Substitutions in a minibinder against a peptidase A2 domain-containing protein

The binder covers a surface of this peptidase A2 domain-containing protein where nonpolar and aromatic side chains from strands and loops lie beside a short helix bearing a glutamate. Structures and outcomes here are all computed, not measured, with each effect inferred by comparing modelled interfaces.

Target: MGFAYVRVTVHGRRGSREFRMLADTGSTYTVLSPESISELGLMETPYSVELTLADKRRIRAALFLAEVEVAGRRGPVLVVQVDTPTPLLGVYALETLGFKVNPKTGELEEISPEGGYLLNV

Starting binder, 91 residues: DREEEIAKELNNMASIFEKFLGGEEFTEDIGLEYASGQDLSPEEIEEMRRLKQKVVSIILRYDNEEIQKIAFKILLYMERFLLPYIKSLSQ

The predicted pose of the binder on its target:
Amino acid sequence: MGFAYVRVTVHGRRGSREFRMLADTGSTYTVLSPESISELGLMETPYSVELTLADKRRIRAALFLAEVEVAGRRGPVLVVQVDTPTPLLGVYALETLGFKVNPKTGELEEISPEGGYLLNV
Amino acid sequence: DREEEIAKELNNMASIFEKFLGGEEFTEDIGLEYASGQDLSPEEIEEMRRLKQKVVSIILRYDNEEIQKIAFKILLYMERFLLPYIKSLSQ
């Protein structure tokens, strides 16, 4: 069983940045640090979710709206703000873009030719 | 178009998802989640993706807190509704 690092461009109101994210099927949400969220100017929602961290702590994390782009597919993703050194690409984002993680190789596979929308340049 | 009409349509949409999710608002202690999305056809999955994009476009187009609040709630409901399908993909 493996996890792939994936190049993900995150688009926000203040700009865009490419991240090397861990594609993590154990994470429901995509995770970015407070510094990254602030830098990109992601739009804060009025909602939060409760997360159980790997060390079993439970925290409440604010949700932000981002647009993410992976391998030419672009789509809207809700992001949780957690102070972590490694950003995570969660299962909601993978589904939105029409990908899954191959459990044998840890690499992304297309599950829908219609996932996401065309890159807007 | 009138923001009041948009808010009414968004509220109607939110109510539909609340019905499928057992009437729970998205809150901290949602203990009763109903997994109705696992049997969706590929066409229905794509329709949900298109609807998600439409809801996001409303959030970005209208500088109106009430519209944005309802629209974000709909996004959360849509993700909850899809969770069983999403979990089936990681097996």

The binder's helix 3 meets target P76, E95 and T96, while helix 4 runs from target Y47 to Y92 and I111. Each mutant is built on and compared with the running best, initially the starting binder.

L89K replaces a helix 4 leucine that rests against target I111. Predicted binding worsens. The lysine finds no lasting partner, probably because its charged tip suits an isoleucine neighbour poorly.

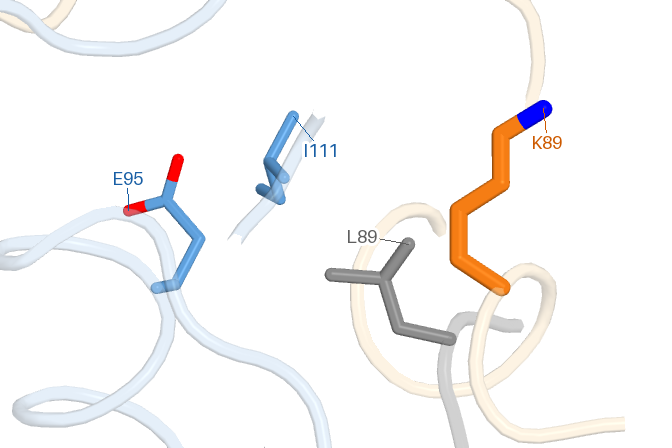
L89K near target E95 and I111, with the old side chain gray, the new one orange and target residues blue. Dashes in these pictures mark polar contacts in a single prediction; a bond that most other predictions lack is treated as absent in the text.

I30L+I59V+L83I changes a loop residue with no stable contact, an isoleucine on target M43 and a leucine on target Y92. Modelled binding is weaker. The binder shifts: L30 grazes target T52, V59 keeps M43, and I83 trades Y92 for target T28 and V91. Branching close to the backbone may alter the fit at 83, but the three effects cannot be separated.

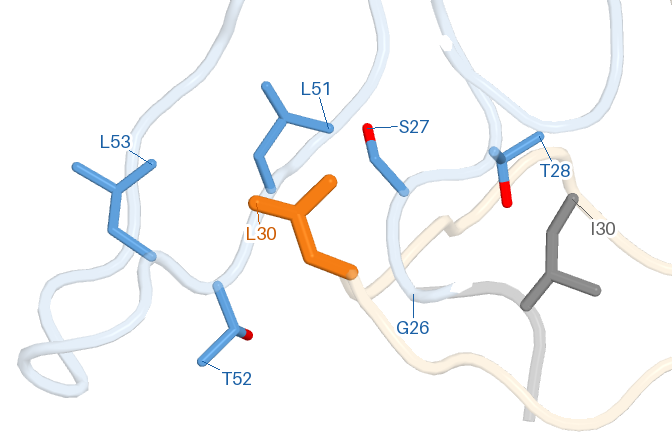
I30L near target T28, L51 and T52, with the old binder laid onto the new pose.

L32D puts a charge on helix 2, where the leucine makes no regular contact with the target. The binder is expected to bind about as tightly, and the running best stands. The aspartate also stays clear of the interface, which likely explains the tolerance.

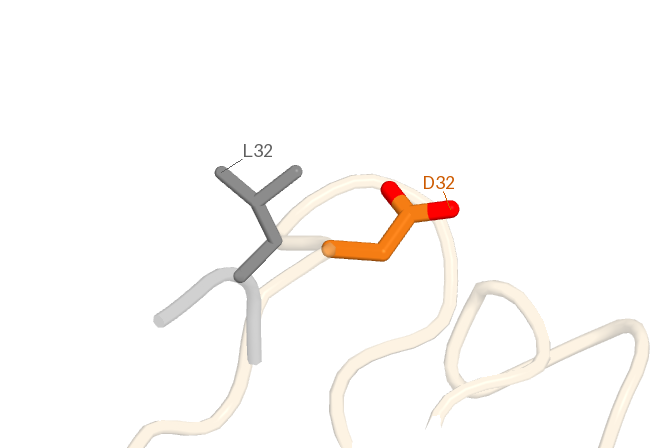
L32D, with the old binder laid onto the new pose and no target residue close enough to draw.

F26L+E79A+R80N changes a loop phenylalanine with no settled partner, a glutamate that lies against target Y92 and hydrogen-bonds to it through the backbone, and an arginine that skims Y92. The predicted outcome is a loss of affinity. Binder L26 reaches target Y47, N80 brushes target Y29, and A79 still touches Y92 without the hydrogen bond. That lost bond may contribute, though no substitution is isolated.

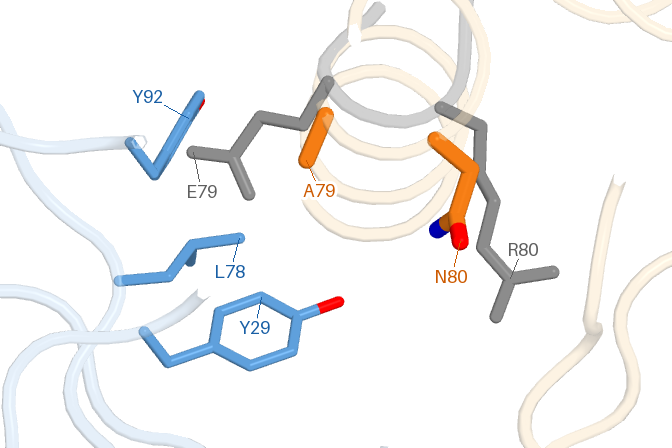
E79A and R80N with target Y29, L78 and Y92.

L76A shortens a helix 4 leucine nestled among target Y47, L63 and L78. Predicted binding worsens sharply. The model cannot place the binder reliably, so no new contacts can be read. A methyl group is presumably too small to fill this hydrophobic patch.

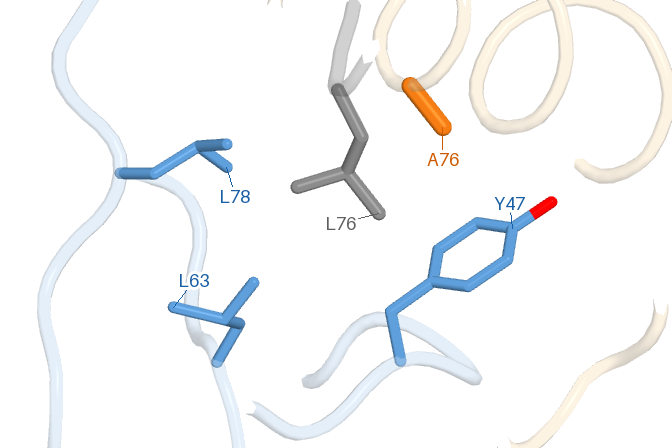
L76A with target Y47, L63 and L78.

K52E reverses the charge of a helix 3 lysine that lies on target P76 and hydrogen-bonds to the P76 backbone and to target T96. Computed binding is much weaker. The glutamate keeps the T96 bond but leaves P76 and sits near target E95. Repulsion between the acids is a likely cause, along with the loss of a donor for the backbone carbonyl.

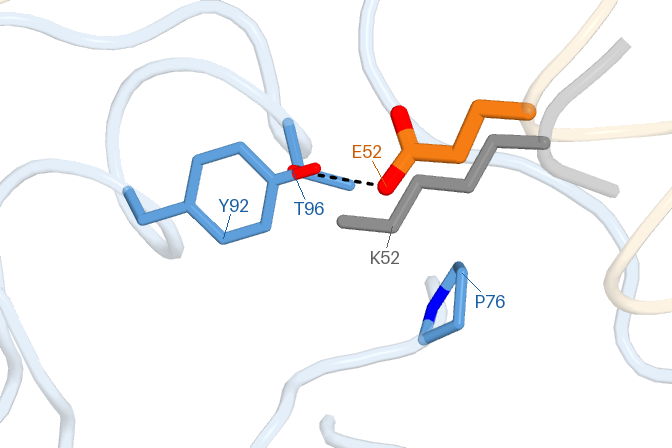
K52E with target P76, Y92 and T96.

K73F+I86M+L89R alters three helix 4 residues: the lysine on target Y47, the isoleucine on target V91, Y92 and E95, and the leucine on target I111. The binder is expected to bind far less tightly. No dependable pose emerges. Disturbing both ends of the helix's contact face may be too much, but the shares are unknown.

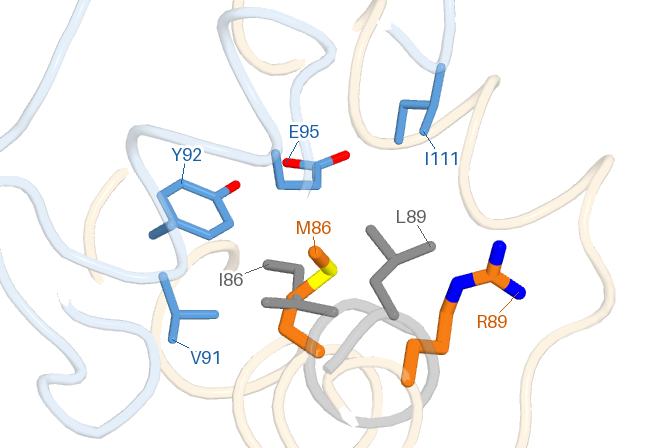
I86M and L89R with target V91, Y92, E95 and I111.

K73V changes only the lysine lying against target Y47. The prediction is a drop in affinity. Valine still touches the ring, but the binder moves, and its R49 loses a hydrogen bond to the backbone of target E95. Lysine's long, flexible chain may fit the tyrosine better.

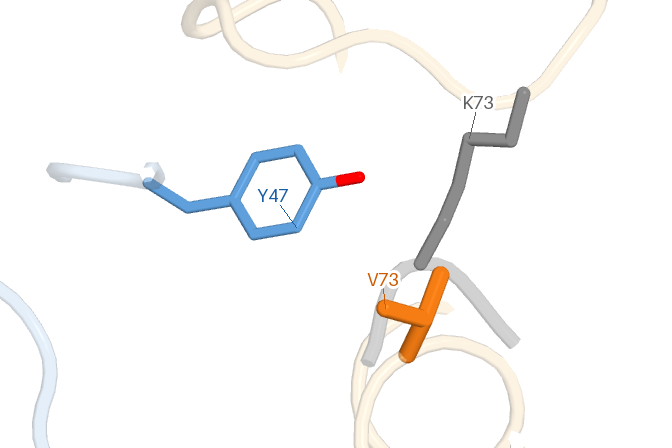
K73V beside target Y47.

V56I adds a carbon to a helix 3 valine that contacts target L65 and P76. Modelled binding worsens. The isoleucine keeps P76 but exchanges L65 for target Y117, while binder K52 comes off P76. The extra bulk may crowd this spot.

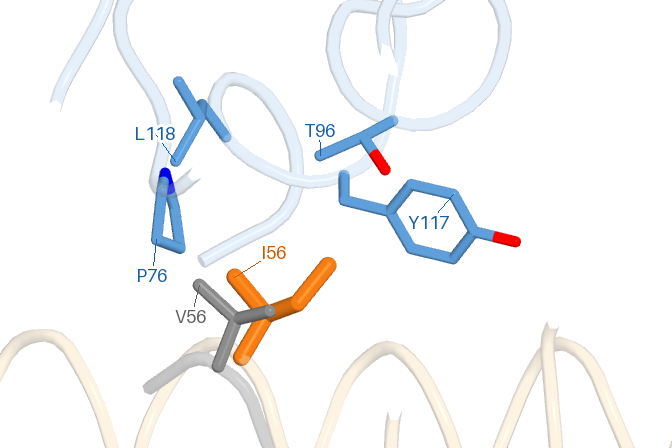
V56I near target P76, T96 and Y117, with the old binder laid onto the new pose.

K73F, now alone, puts a ring in place of the lysine on target Y47. Predicted binding is weaker. Phenylalanine keeps that contact, but helix 3 loses contacts with target L65, P76 and S112. Since valine also falls short, lysine's flexibility or charge seems to offer something that nonpolar contact does not.

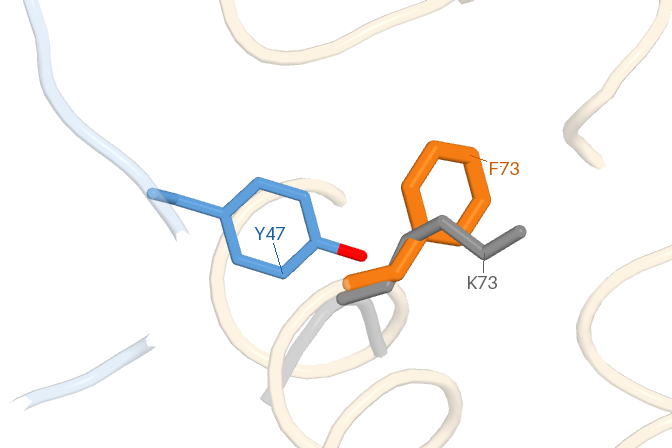
K73F beside target Y47.

R80E reverses the charge of a helix 4 arginine that only grazes target Y92. The binder is expected to bind just about as tightly, so the running best is unchanged. Glutamate grazes the same ring, suggesting that charge matters little at this edge.

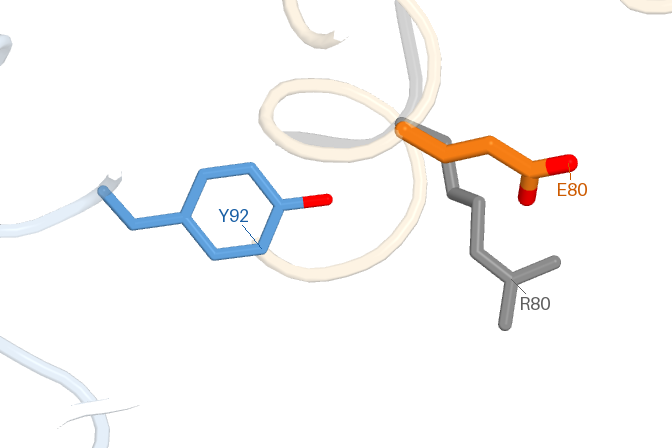
R80E beside target Y92.

E46D+R49A+L89R changes a glutamate hydrogen-bonded to target S112, an arginine that salt-bridges target E95 and hydrogen-bonds to its backbone and to S112, and the leucine on target I111. The computed outcome is a large loss of affinity. In a shifted pose, D46 brushes target L119 and V121, A49 rests on L119, and R89 pairs with E95. The relocated salt bridge apparently cannot make up for the combined losses.

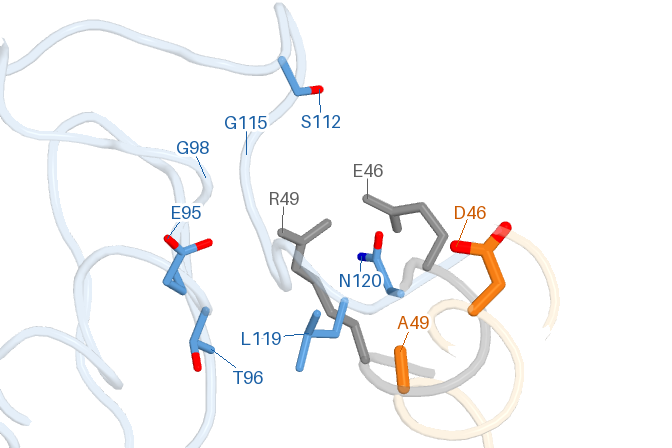
R49A and E46D near target E95, T96, S112 and L119.

V56T+K73R+L83N replaces the valine on target L65 and P76, the lysine on target Y47 and the leucine on target Y92. Predicted binding worsens greatly. The binder's placement becomes too uncertain to interpret. Polar groups at two hydrophobic contacts are a plausible cause, though the arginine may also contribute.

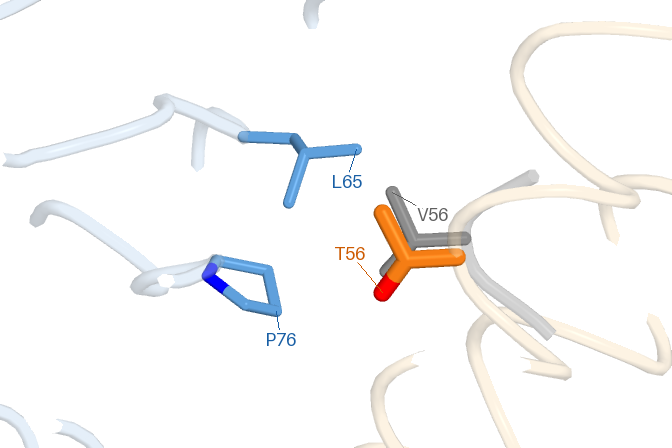
V56T with target L65 and P76.

R49K keeps the charge of the arginine that bonds to target E95 and S112. Modelled binding is weaker. Lysine retains the salt bridge to E95 but loses the hydrogen bonds to its backbone and to S112, and the binder shifts. Arginine's broad guanidinium group can probably serve several partners in a way that a single amine cannot.

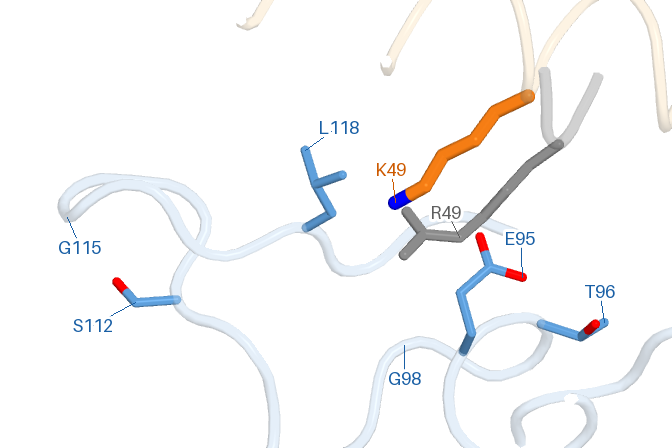
R49K near target E95, T96 and S112.

E28D+L32D+L76I changes a loop glutamate that skims target E50 and R60, the noncontacting helix 2 leucine, and the leucine among target Y47, L63 and L78. The binder is expected to bind more tightly, and this mutant becomes the running best. D28 lies against target Y29 and L51, hydrogen-bonds through its backbone to target T28 and E50, and bonds to the backbone of target T52. Binder F26 also pairs backbones with E50. I76 keeps Y47 and L63, while D32 remains out of contact. The shorter acid may let the loop settle along the target strand. L32D was neutral alone, which points to the other two substitutions without separating them.

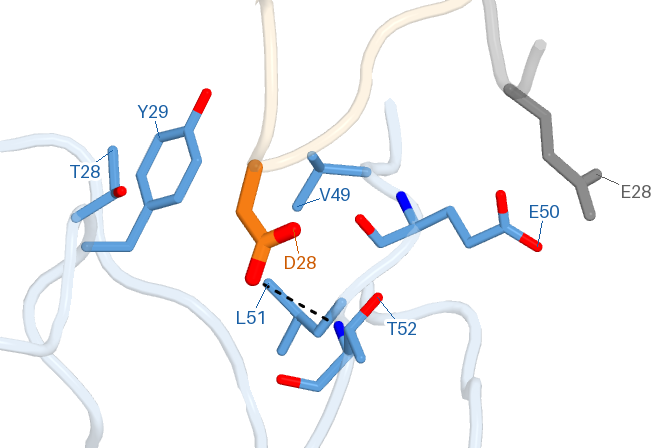
E28D near target T28, Y29, E50, L51 and T52, with the old binder laid onto the new pose.

F26G removes the loop side chain that now rests on target Y47 and V49, at a residue whose backbone pairs with target E50. Predicted affinity is essentially unchanged, and the running best keeps F26. Glycine makes no persistent contact, binder D28 loses several of its own, and binder L75 gains target L78. The contacts do not readily explain this result, which casts doubt on how much the loop contributes.

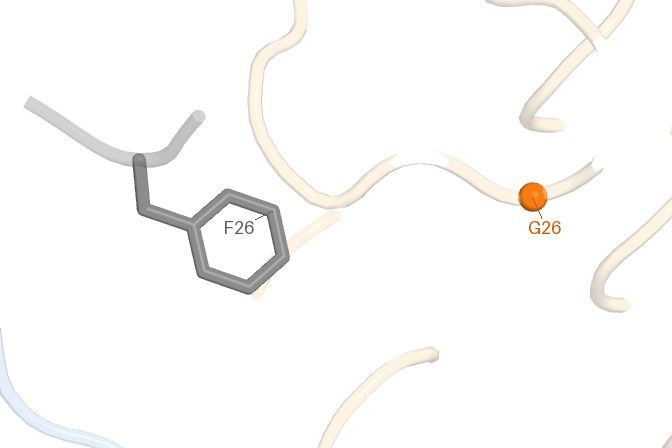
F26G, with the old binder laid onto the new pose and no target residue close enough to draw.

M78I replaces a helix 4 methionine that has no lasting contact with the target. Computed binding improves, and the substitution joins the running best. Isoleucine stays off the target too, but binder L75 meets target L78, binder L83 reaches target T28, and binder R49 bonds to the backbone of target T96. Binder I59 leaves target M43. The effect is probably indirect, perhaps through packing within the binder.

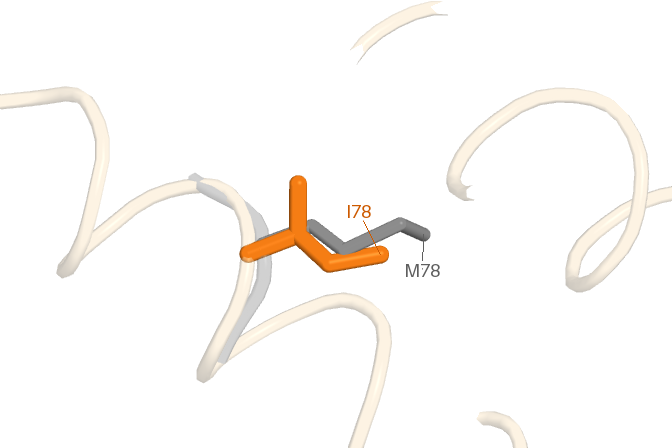
M78I, with no target residue close enough to draw.

The best design overall carries E28D+L32D+L76I+M78I. It is predicted to bind far more tightly than the starting binder, and its interface is modelled with confidence.

Final binder: DREEEIAKELNNMASIFEKFLGGEEFTDDIGDEYASGQDLSPEEIEEMRRLKQKVVSIILRYDNEEIQKIAFKILIYIERFLLPYIKSLSQ

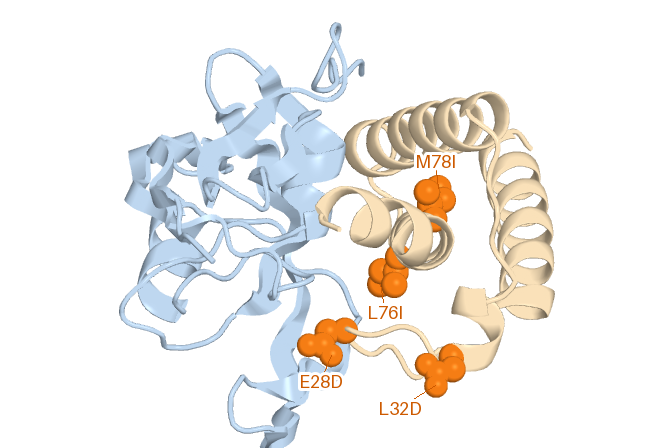
The final complex, with the target pale blue, the binder pale orange and side chains that differ from the start as orange spheres.

The predictions favor a largely hydrophobic face on helix 4. Binder position 76 needs a sizeable aliphatic side chain, leucine or isoleucine, against target Y47 and L63. Leucine is preferred to lysine at 89, against target I111, and lysine to valine or phenylalanine at 73, beside Y47. Binder F72 covers target M43, P46, Y47 and L65, and binder E79, L83 and I86 surround target Y92, though none of these four was changed alone.

On helix 3, the predictions favor arginine at 49 to engage target E95, lysine at 52 beside target T96, and a compact valine at 56 on target P76. Aspartate at binder 28 and isoleucine at 78 are worth keeping, although the first is not isolated and the second seems to act indirectly. Binder positions 32 and 80 tolerate an acid. The changes to avoid most are an acid at 52 and a tiny side chain at 76, and polar replacements at the hydrophobic contacts also look unfavorable.